# Reviewing a minibinder against urease accessory protein UreD

A tryptophan on a β-strand, beside a helix bearing several aliphatic side chains, marked this site on UreD from Actinomycetes. The sequence used may represent one domain of the protein.

Target sequence: MVRANELSTVAILDGLRAGRSWIAESATVELAFTASAGGRRAGSGERLATRGEAAVVRVKVRGVPSGTVSLHTEAGTAHRAALPDTGAGAVEWRTGADESGFVRVEVRHSHGHMAARGNPVILG

Starting minibinder, 92 residues: RTIIVNVEADPANPDFDPDEVDAYPAYVPLPDDDGESFDGVDQLGLLIPLEDGRLVAYRVDADGREIPVTISRIERLPSESGSVIARFAIDV

Predicted starting complex, target first:
């Protein structure tokens, strides 16, 4: 059962120190970034136990017309996808812990400026 | 201008240890220097808990000066894991 929990200073600081955070340039830009393998899920700053299964990375964005989503690993930019001119889109990419040790996401406006950024998900 | 910072906070985590006061200050992480920063937010701030549990925030400008910023709104969003996503609207 999931319930609404009280937001506390301690829990916020713990999340920040663990890197469980992502930033958007404005309230009109929304970013959702998750990775999953075998029903397990992880987001920014978390570790995904892949257990030899493929990791599916999903990114959902709103508010970035004709923007670009980039997924980065230790090898550099591993995947890039364009967002539609409506500014709302979803990107899916498959990888594995033997290929990618981490994945992080960047979203840029059509003119190249950063719109949103998330800390990495660790695969392993 | 308003910057949105999202943090996944787990209220079931053990209580913060007050003997680790140096751990209170936290920066909003920017992944590294290979990405472009948002205008005027190279490092969004030092979050310092006050004795009454409030948070104060600062941004750091290009000269290294700490400039107080207003946290205009804090929202709570549910997470699938049972934790809470704290979403800050910070006016810079």
């Amino acid at each position: 059962m999931v319930r609404a929990n009280e937001l506390s200073t301690v829990a916020i600081l713990d999340g920040l120190r663990a890197g469980r955070s992502w930033i958007a340039e404005s309230a009109t830009v929304e970013l959702a970034f998750t990775a999953s393998a075998g029903g397990r899920r992880a987001g920014s700053g978390e570790r995904l136990a892949t257990r030899g299964e493929a990791a599916v990375v999903r990114v959902k964005v709103r508010g970035v017309p004709s923007g670009t989503v980039s997924l980065h690993t230790e090898a550099g930019t591993a995947h890039r996808a364009a967002l539609p001119d409506t500014g709302a889109g979803a990107v899916e990419w498959r990888t594995g812990a033997d290929e990618s040790g981490f994945v992080r996401v960047e979203v840029r406006h059509s003119h190249g400026h950063m719109a949103a950024r998330g800390n990495p998900v660790i695969l392993g | 201008r308003t910057i949105i910072v999202n943090v996944e906070a787990d209220p079931a985590n053990p209580d913060f240890d007050p003997d680790e006061v140096d751990a209170y200050p936290a920066y909003v992480p920017l992944p590294d220097d290979d990405g472009e920063s948002f205008d005027g937010v190279d490092q969004l701030g030092l979050l310092i808990p006050l004795e009454d549990g409030r948070l104060v925030a600062y941004r750091v400008d290009a000269d290294g000066r700490e400039i107080p910023v207003t946290i205009s709104r804090i929202e709570r969003l549910p997470s699938e894991s049972g934790s809470v996503i704290a979403r800050f609207a910070i006016d810079v």

All structures and binding changes were computed, and none was checked by experiment.

In the starting model, binder Ile4, Asn6 and Glu8 in the first strand paired through backbone hydrogen bonds with target Ala24, Trp22 and Arg20. Binder Val7, Ala9, Ala26 and Phe88 lay against the target helix around Ile12 and Leu16. Each candidate edited the working design, meaning the best binder up to that point.

## p.Val7Trp and p.Tyr27Val

Binder Val7 rested against target Gly15 and Leu16, while binder Tyr27 grazed that leucine. Replacing both was predicted to weaken binding, and the starting design stayed. The candidate could not be placed reliably, possibly because tryptophan was too large for the space against the helix.

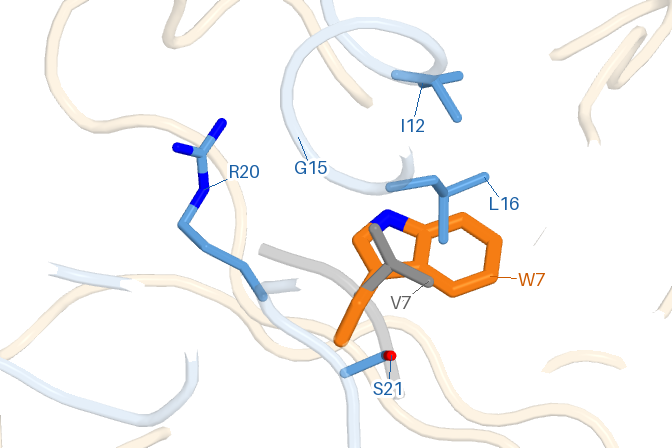
The p.Val7Trp edit near target Gly15 and Leu16, with the old side chain gray, the new one orange and target residues blue. In every panel, a dashed line is a polar contact in that particular model; the text follows the consensus of the predictions, so the two can differ.

## p.Tyr24Glu

Glutamate replaced a binder loop tyrosine that brushed target Leu13. This was predicted to strengthen binding and entered the working design. The backbone of Glu24 hydrogen-bonded to target Arg17, and binder Leu46 met target Leu16. The benefit may have come from a better-seated loop, with an acidic side chain suiting the nearby arginine.

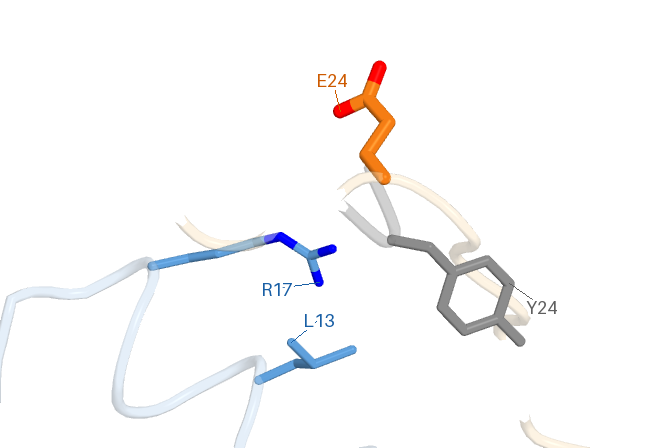
The p.Tyr24Glu edit with target Leu13 and Arg17.

## p.Pro29Ser

Binder Pro29, in the second strand, lightly touched target Ile23 and Arg117. Serine left predicted binding essentially unchanged and was not kept. It retained the faint Ile23 contact, while binder Val21 gained target Val10 and binder Val84 lost target Leu7. The proline ring appeared dispensable.

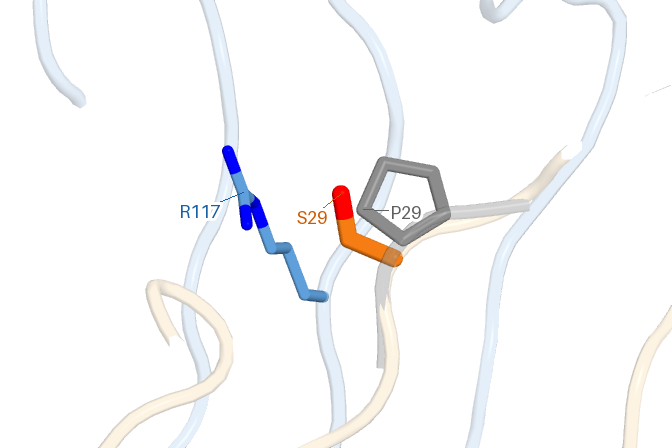
The p.Pro29Ser edit beside target Arg117.

## p.Phe16Leu and p.Pro31Val

These binder loop edits replaced Phe16, which lay on target Val10, and Pro31, which met target Glu25. Together they were predicted to boost binding, and both were carried forward.

Binder Leu16 reached target Val10, Ala11 and Asp14, suggesting that leucine fitted the helix surface better than a flat ring. Val31 only skimmed target Arg117, but binder Leu30 settled on target Ile23, and binder Asp32 gained a salt bridge to target Arg108 and contact with Met114. Either edit could have supplied the benefit.

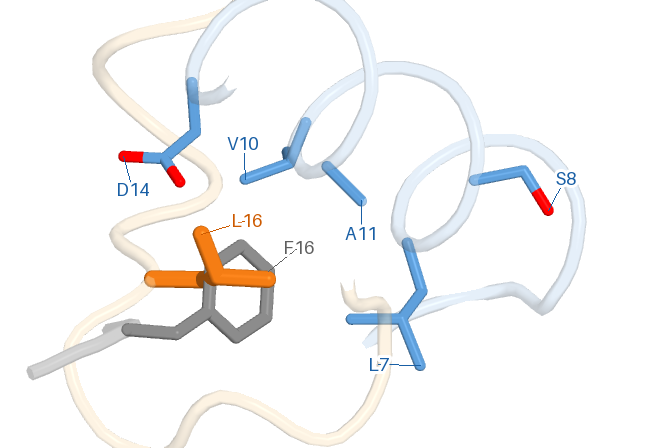
The p.Phe16Leu edit with target Val10, Ala11 and Asp14.

## p.Val31Leu, p.Gly53Ser and p.Arg87Val

Binder Val31, Gly53 and Arg87 had marginal contacts with target Arg117, Asn5 and Ala27, respectively. Predicted binding held steady after the edits, so the working design stood. The Leu31 backbone hydrogen-bonded to target Arg117, Ser53 grazed target Thr9, and Val87 had no lasting partner. These side chains seemed peripheral at this stage.

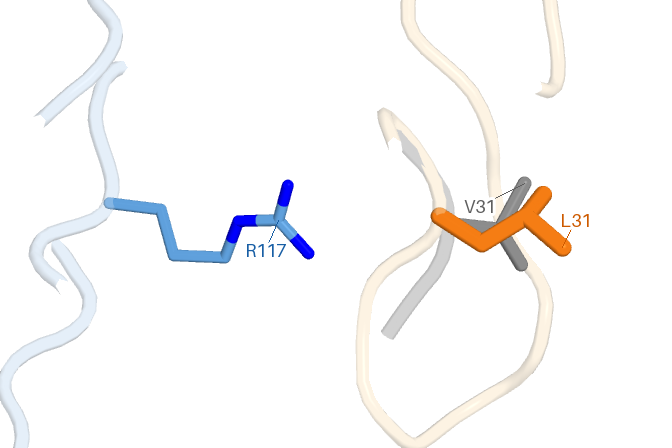
The p.Val31Leu edit beside target Arg117.

## p.Leu16Phe, p.Val21His and p.Ile85Asp

Binder Leu16 covered target Val10, Ala11 and Asp14, binder Val21 also met Val10, and binder Ile85 leaned on target Trp22. The edits were predicted to weaken binding greatly and were dropped. No dependable arrangement emerged. Putting a charge against the tryptophan was a plausible cost, as were undoing the leucine fit and bringing polar histidine to a valine.

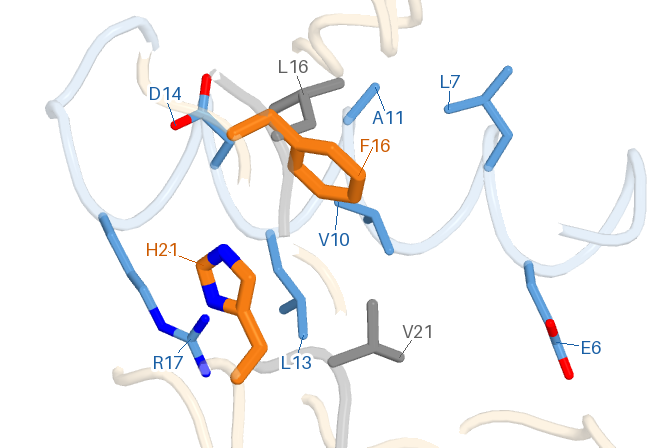
The p.Leu16Phe and p.Val21His edits, overlaid on the earlier pose, near target Val10, Ala11 and Asp14.

## p.Ala9Arg, p.Asp10Asn and p.Arg76Leu

Binder Ala9 sat against target Ala11 and Ile12, binder Asp10 brushed Ala11, and binder Arg76 hydrogen-bonded to target Ser8. Sharply diminished binding was predicted, and the candidate was set aside. Its position on the target was uncertain. Arginine may have crowded the helix, and leucine could not supply a side-chain hydrogen bond.

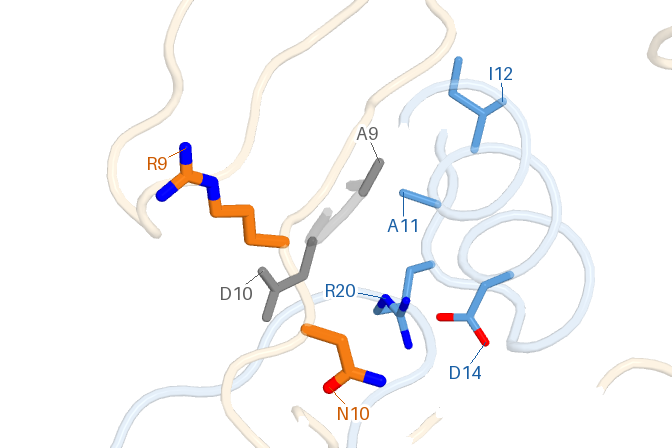
The p.Ala9Arg and p.Asp10Asn edits, overlaid on the earlier pose, near target Ala11, Ile12 and Arg20.

## p.Ala9Val

Binder Ala9, against target Ala11 and Ile12, here became valine. No appreciable change in binding was predicted, and alanine stayed. Valine held both contacts and added target Leu7. Binder Asp22 gained a salt bridge to target Arg17 while binder Ala86 lost target Ile12, so gains and losses may have cancelled.

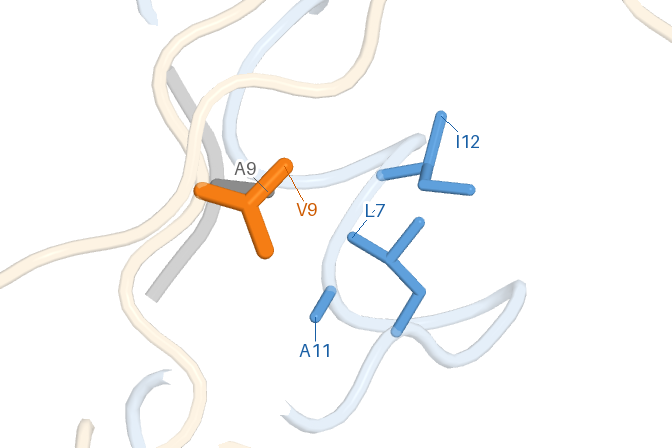
The p.Ala9Val edit with target Leu7, Ala11 and Ile12.

## p.Pro25Trp, p.Arg76Ser and p.Arg87His

Binder Pro25 and Arg87 skimmed target Arg17 and Ala27, respectively, and binder Arg76 hydrogen-bonded to target Ser8. This combination was predicted to diminish binding and was not adopted. Trp25 merely grazed target Leu13, and neither Ser76 nor His87 held a contact. Losing the Ser8 bond may have contributed.

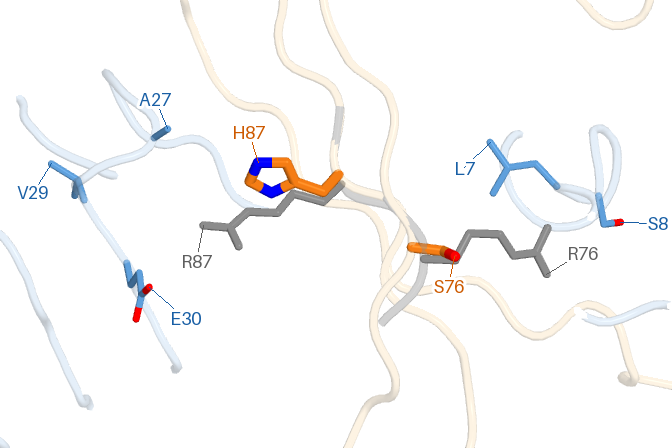
The p.Arg76Ser and p.Arg87His edits with target Ser8, Ala27 and Glu30.

## p.Ile4Asn, p.Asp10Tyr and p.Ala26Trp

Binder Ile4 paired with target Ala24 and lay over Ser26 and Ala27. Binder Asp10 brushed target Ala11, and binder Ala26 met target Leu16. The edits were predicted to weaken binding severely, and none was kept. Without a trustworthy model of the complex, a tryptophan clash with the helix or lost nonpolar contact at position 4 remained only possibilities.

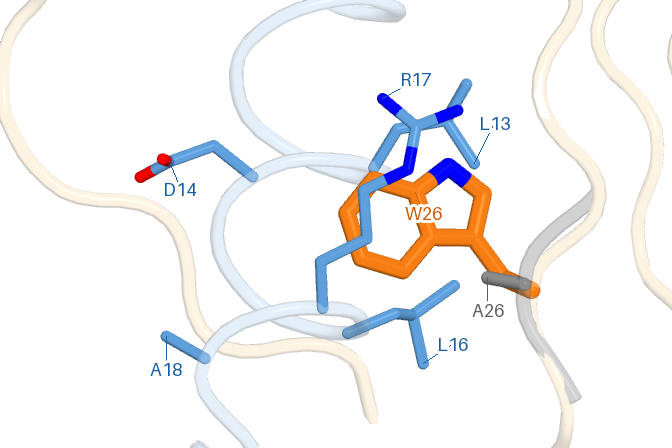
The p.Ala26Trp edit, overlaid on the earlier pose, near target Leu13, Leu16 and Arg17.

## p.Asn6Leu, p.Ala9Met and p.Val28Tyr

Binder Asn6 hydrogen-bonded to the backbone of target Trp22 through both backbone and side chain. Binder Ala9 met target Ala11 and Ile12, and binder Val28 met target Ile23. Predicted binding weakened greatly, leaving the working design unchanged. The candidate found no reliable placement. Leucine lacked asparagine's hydrogen-bonding amide, and the other replacements may have overfilled their spaces.

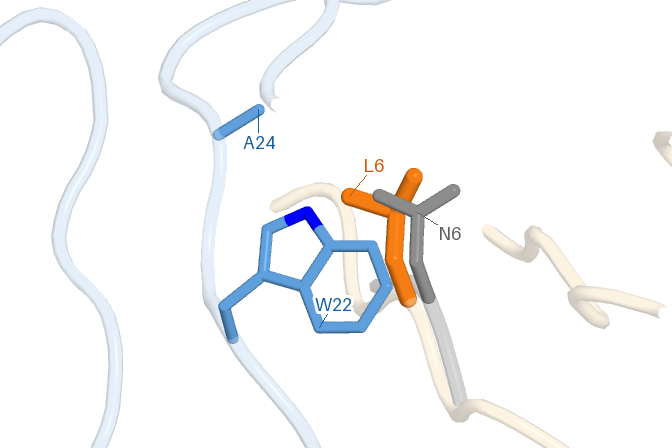
The p.Asn6Leu edit with target Trp22 and Ala24.

## p.Leu55Phe and p.Glu80Leu

Binder Leu55 had no persistent target contact, whereas binder Glu80 formed a salt bridge with target Arg41. The pair of edits was predicted to diminish binding steeply and was discarded. The binding geometry was unresolved. Removing the carboxylate was a likely cost, although phenylalanine could also have disturbed the binder's own packing.

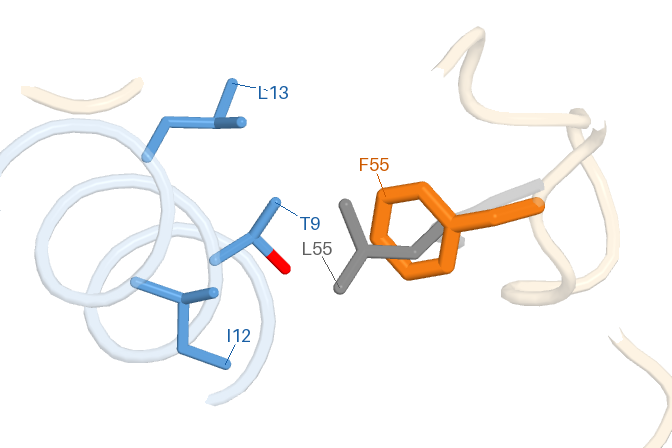
The p.Leu55Phe edit, overlaid on the earlier pose, near target Thr9, Ile12 and Leu13.

## p.Arg1Phe

Phenylalanine replaced the binder's terminal arginine, which only grazed target Glu25. This edit alone was predicted to weaken binding greatly, so arginine stayed. The binder shifted, and Phe1 had no stable target partner. Lost charge attraction was possible, but so faint a contact did not explain the size of the effect.

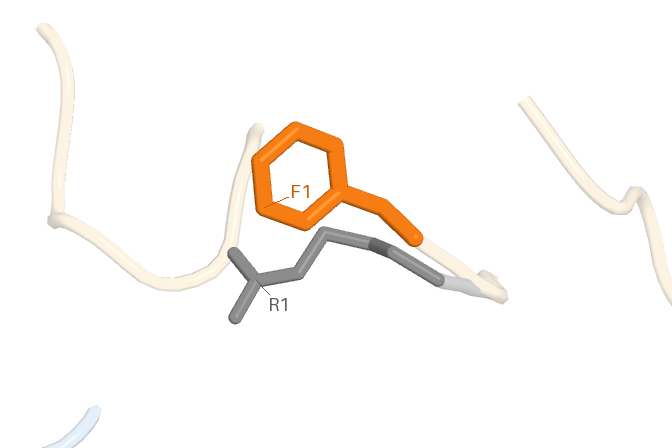
The p.Arg1Phe edit, with the old binder overlaid on the new pose and no target residue near enough to draw.

## p.Asp10Tyr, p.Leu50Ala and p.Phe88Leu

Binder Asp10 brushed target Ala11, binder Leu50 had no regular target contact, and binder Phe88 rested on target Ile12. These edits were predicted to strengthen binding greatly, and all joined the working design.

Tyr10 lay against target Arg20 and hydrogen-bonded to target Glu46, a setting suited to an aromatic ring with a hydroxyl. Ala50 stayed off the interface, and Leu88 kept the Ile12 contact. Target Arg17 gained a salt bridge from binder Glu20 and contact with binder Ala26, while binder Ile48 met target Val10. Tyrosine offered the most visible explanation, but it was never tested alone and had not rescued the candidate carrying p.Ile4Asn and p.Ala26Trp.

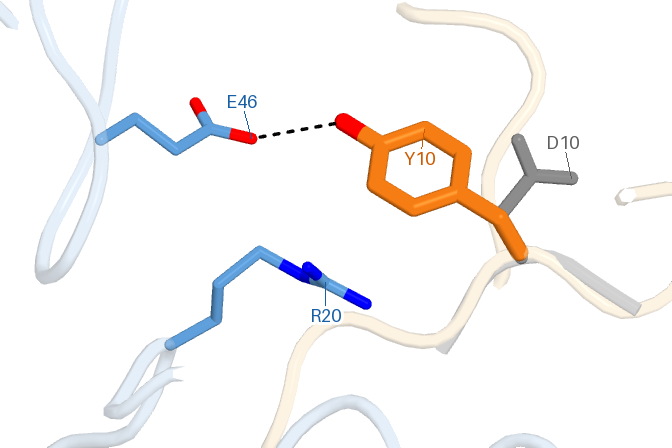
The p.Asp10Tyr edit with target Arg20 and Glu46.

## p.Glu8Asp and p.Val31Ala

Binder Glu8 paired with target Arg20, close to the like charge of target Glu46, and the binder backbone at Val31 bonded to target Arg117. Shortening both side chains was predicted to diminish binding, and neither edit was retained. The backbone bonds and nearby like charge persisted. Asp8 leaned on Arg20 and binder Leu55 gained target Leu13, but binder Glu20 lost its bridge to target Arg17, perhaps outweighing those gains.

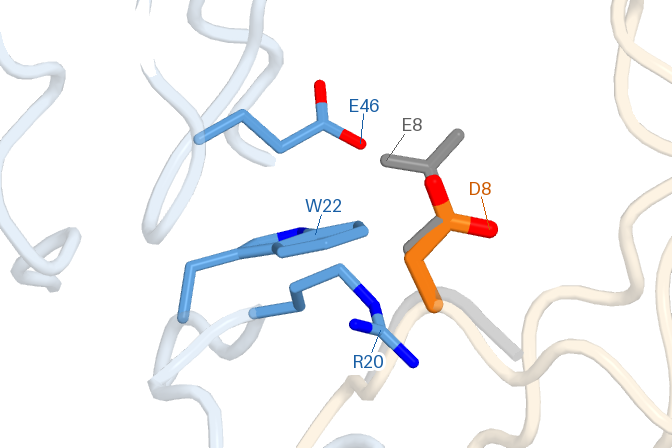
The p.Glu8Asp edit with target Arg20, Trp22 and Glu46.

## p.Arg87Leu

By now, binder Arg87 hydrogen-bonded to the backbone of target Ala27 and formed a salt bridge with target Glu30. Leucine was predicted to weaken binding sharply and was rejected. It held no contact, and the binder moved, separating its Leu16 from target Ala11 and Asp14 and its Glu20 from target Arg17. Arginine apparently mattered once engaged, which would explain why valine had been tolerated before those bonds formed.

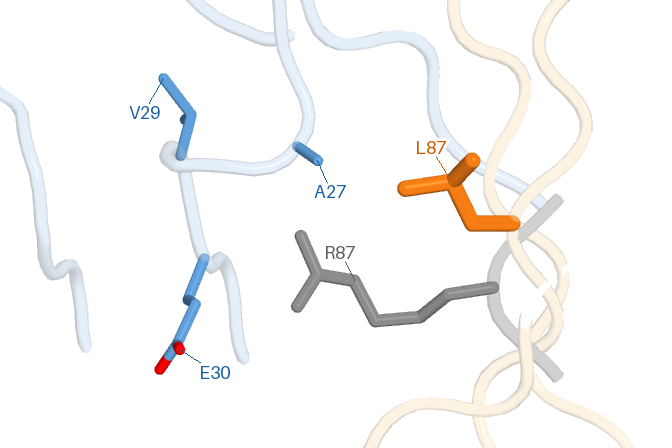
The p.Arg87Leu edit with target Ala27, Val29 and Glu30.

## p.Ala23Val, p.Leu46Met and p.Leu55Glu

Binder Ala23 skimmed target Arg17, binder Leu46 lay on target Leu16, and binder Leu55 brushed target Thr9, Ile12 and Leu13. Greatly diminished binding was predicted, and the working design stood. No credible docking resulted. A carboxylate beside the helix's nonpolar face may have been costly, though its effect was not isolated.

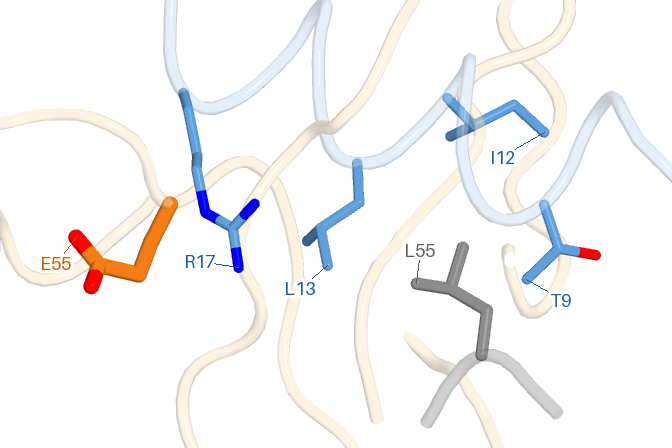
The p.Leu55Glu edit, overlaid on the earlier pose, near target Thr9, Ile12 and Leu13.

## p.Ala9Val and p.Pro29Tyr

Binder Ala9 contacted target Ala11 and Ile12, and the binder backbone at Pro29 hydrogen-bonded to target Arg117. The edits were predicted to weaken binding severely and were left behind. In a shifted complex, Val9 kept only Ala11 and Tyr29 merely grazed target Ile23. Binder Leu16 lost target Ala11 and Asp14, and binder Glu20 lost target Arg17. Valine's earlier neutrality cast suspicion on tyrosine, although the working design had since changed.

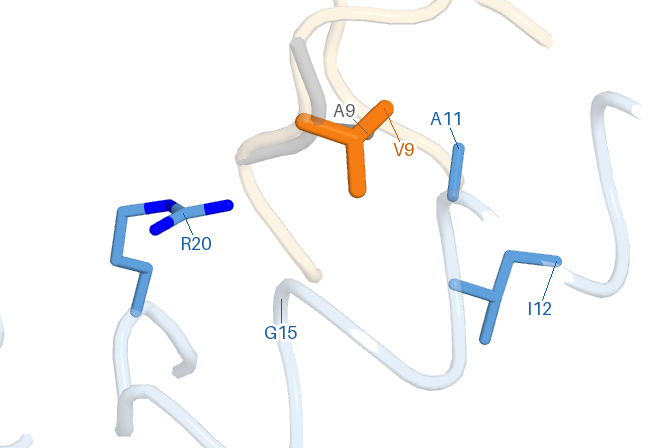
The p.Ala9Val edit with target Ala11, Ile12, Gly15 and Arg20.

## p.Ile4Arg and p.Val28Ile

Binder Ile4 paired with target Ala24 and covered Ser26 and Ala27, while binder Val28 met target Ile23. The candidate was predicted to diminish binding greatly and was not kept. Arg4 preserved the local contacts, and Ile28 added target Leu16. Binder Asp22 replaced Glu20 as the partner of target Arg17, but binder Ile48 and Leu88 lost target Val10 and Ile12, respectively. Added bulk may have loosened the fit along the helix.

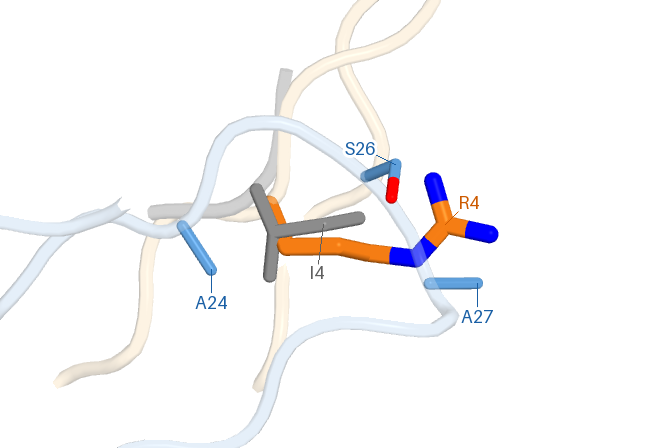
The p.Ile4Arg edit with target Ala24, Ser26 and Ala27.

## The design with p.Asp10Tyr, p.Phe16Leu, p.Tyr24Glu, p.Pro31Val, p.Leu50Ala and p.Phe88Leu

The best design overall carried these edits, which together were predicted to strengthen binding greatly over the start. Its interface was modelled with confidence.

Final sequence: RTIIVNVEAYPANPDLDPDEVDAEPAYVPLVDDDGESFDGVDQLGLLIPAEDGRLVAYRVDADGREIPVTISRIERLPSESGSVIARLAIDV

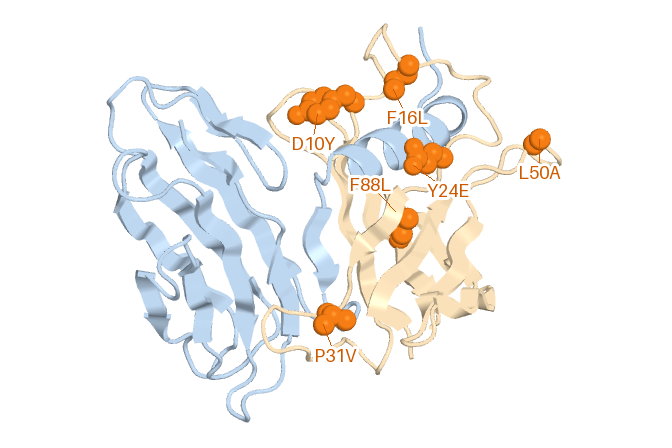
The whole final complex, with the target pale blue, the binder pale orange and side chains differing from the start as orange spheres.

The predictions favored a binder that paired Ile4, Asn6 and Glu8 with the target backbone around Trp22, with nonpolar Ile85 against that tryptophan. The target helix was best served by small binder residues at 7, 9 and 26, surrounded by aliphatic Leu16, Leu46, Ile48 and Leu88.

Around this core, the favored design placed Tyr10 by target Arg20 and Glu46, and Arg87 by target Glu30. Acidic binder residues faced the target's arginines: Glu20 and the Glu24 backbone at Arg17, Asp32 to Asp34 at Arg104 and Arg108, and Glu80 at Arg41.

Single edits supported glutamate at binder position 24 and keeping arginine at 1 and 87. Less directly, combined edits argued against bulky side chains at 7, 9, 26 and 29, polar replacements for Ile4, charges at 55 or 85, and removal of the Asn6 amide or Glu80 carboxylate.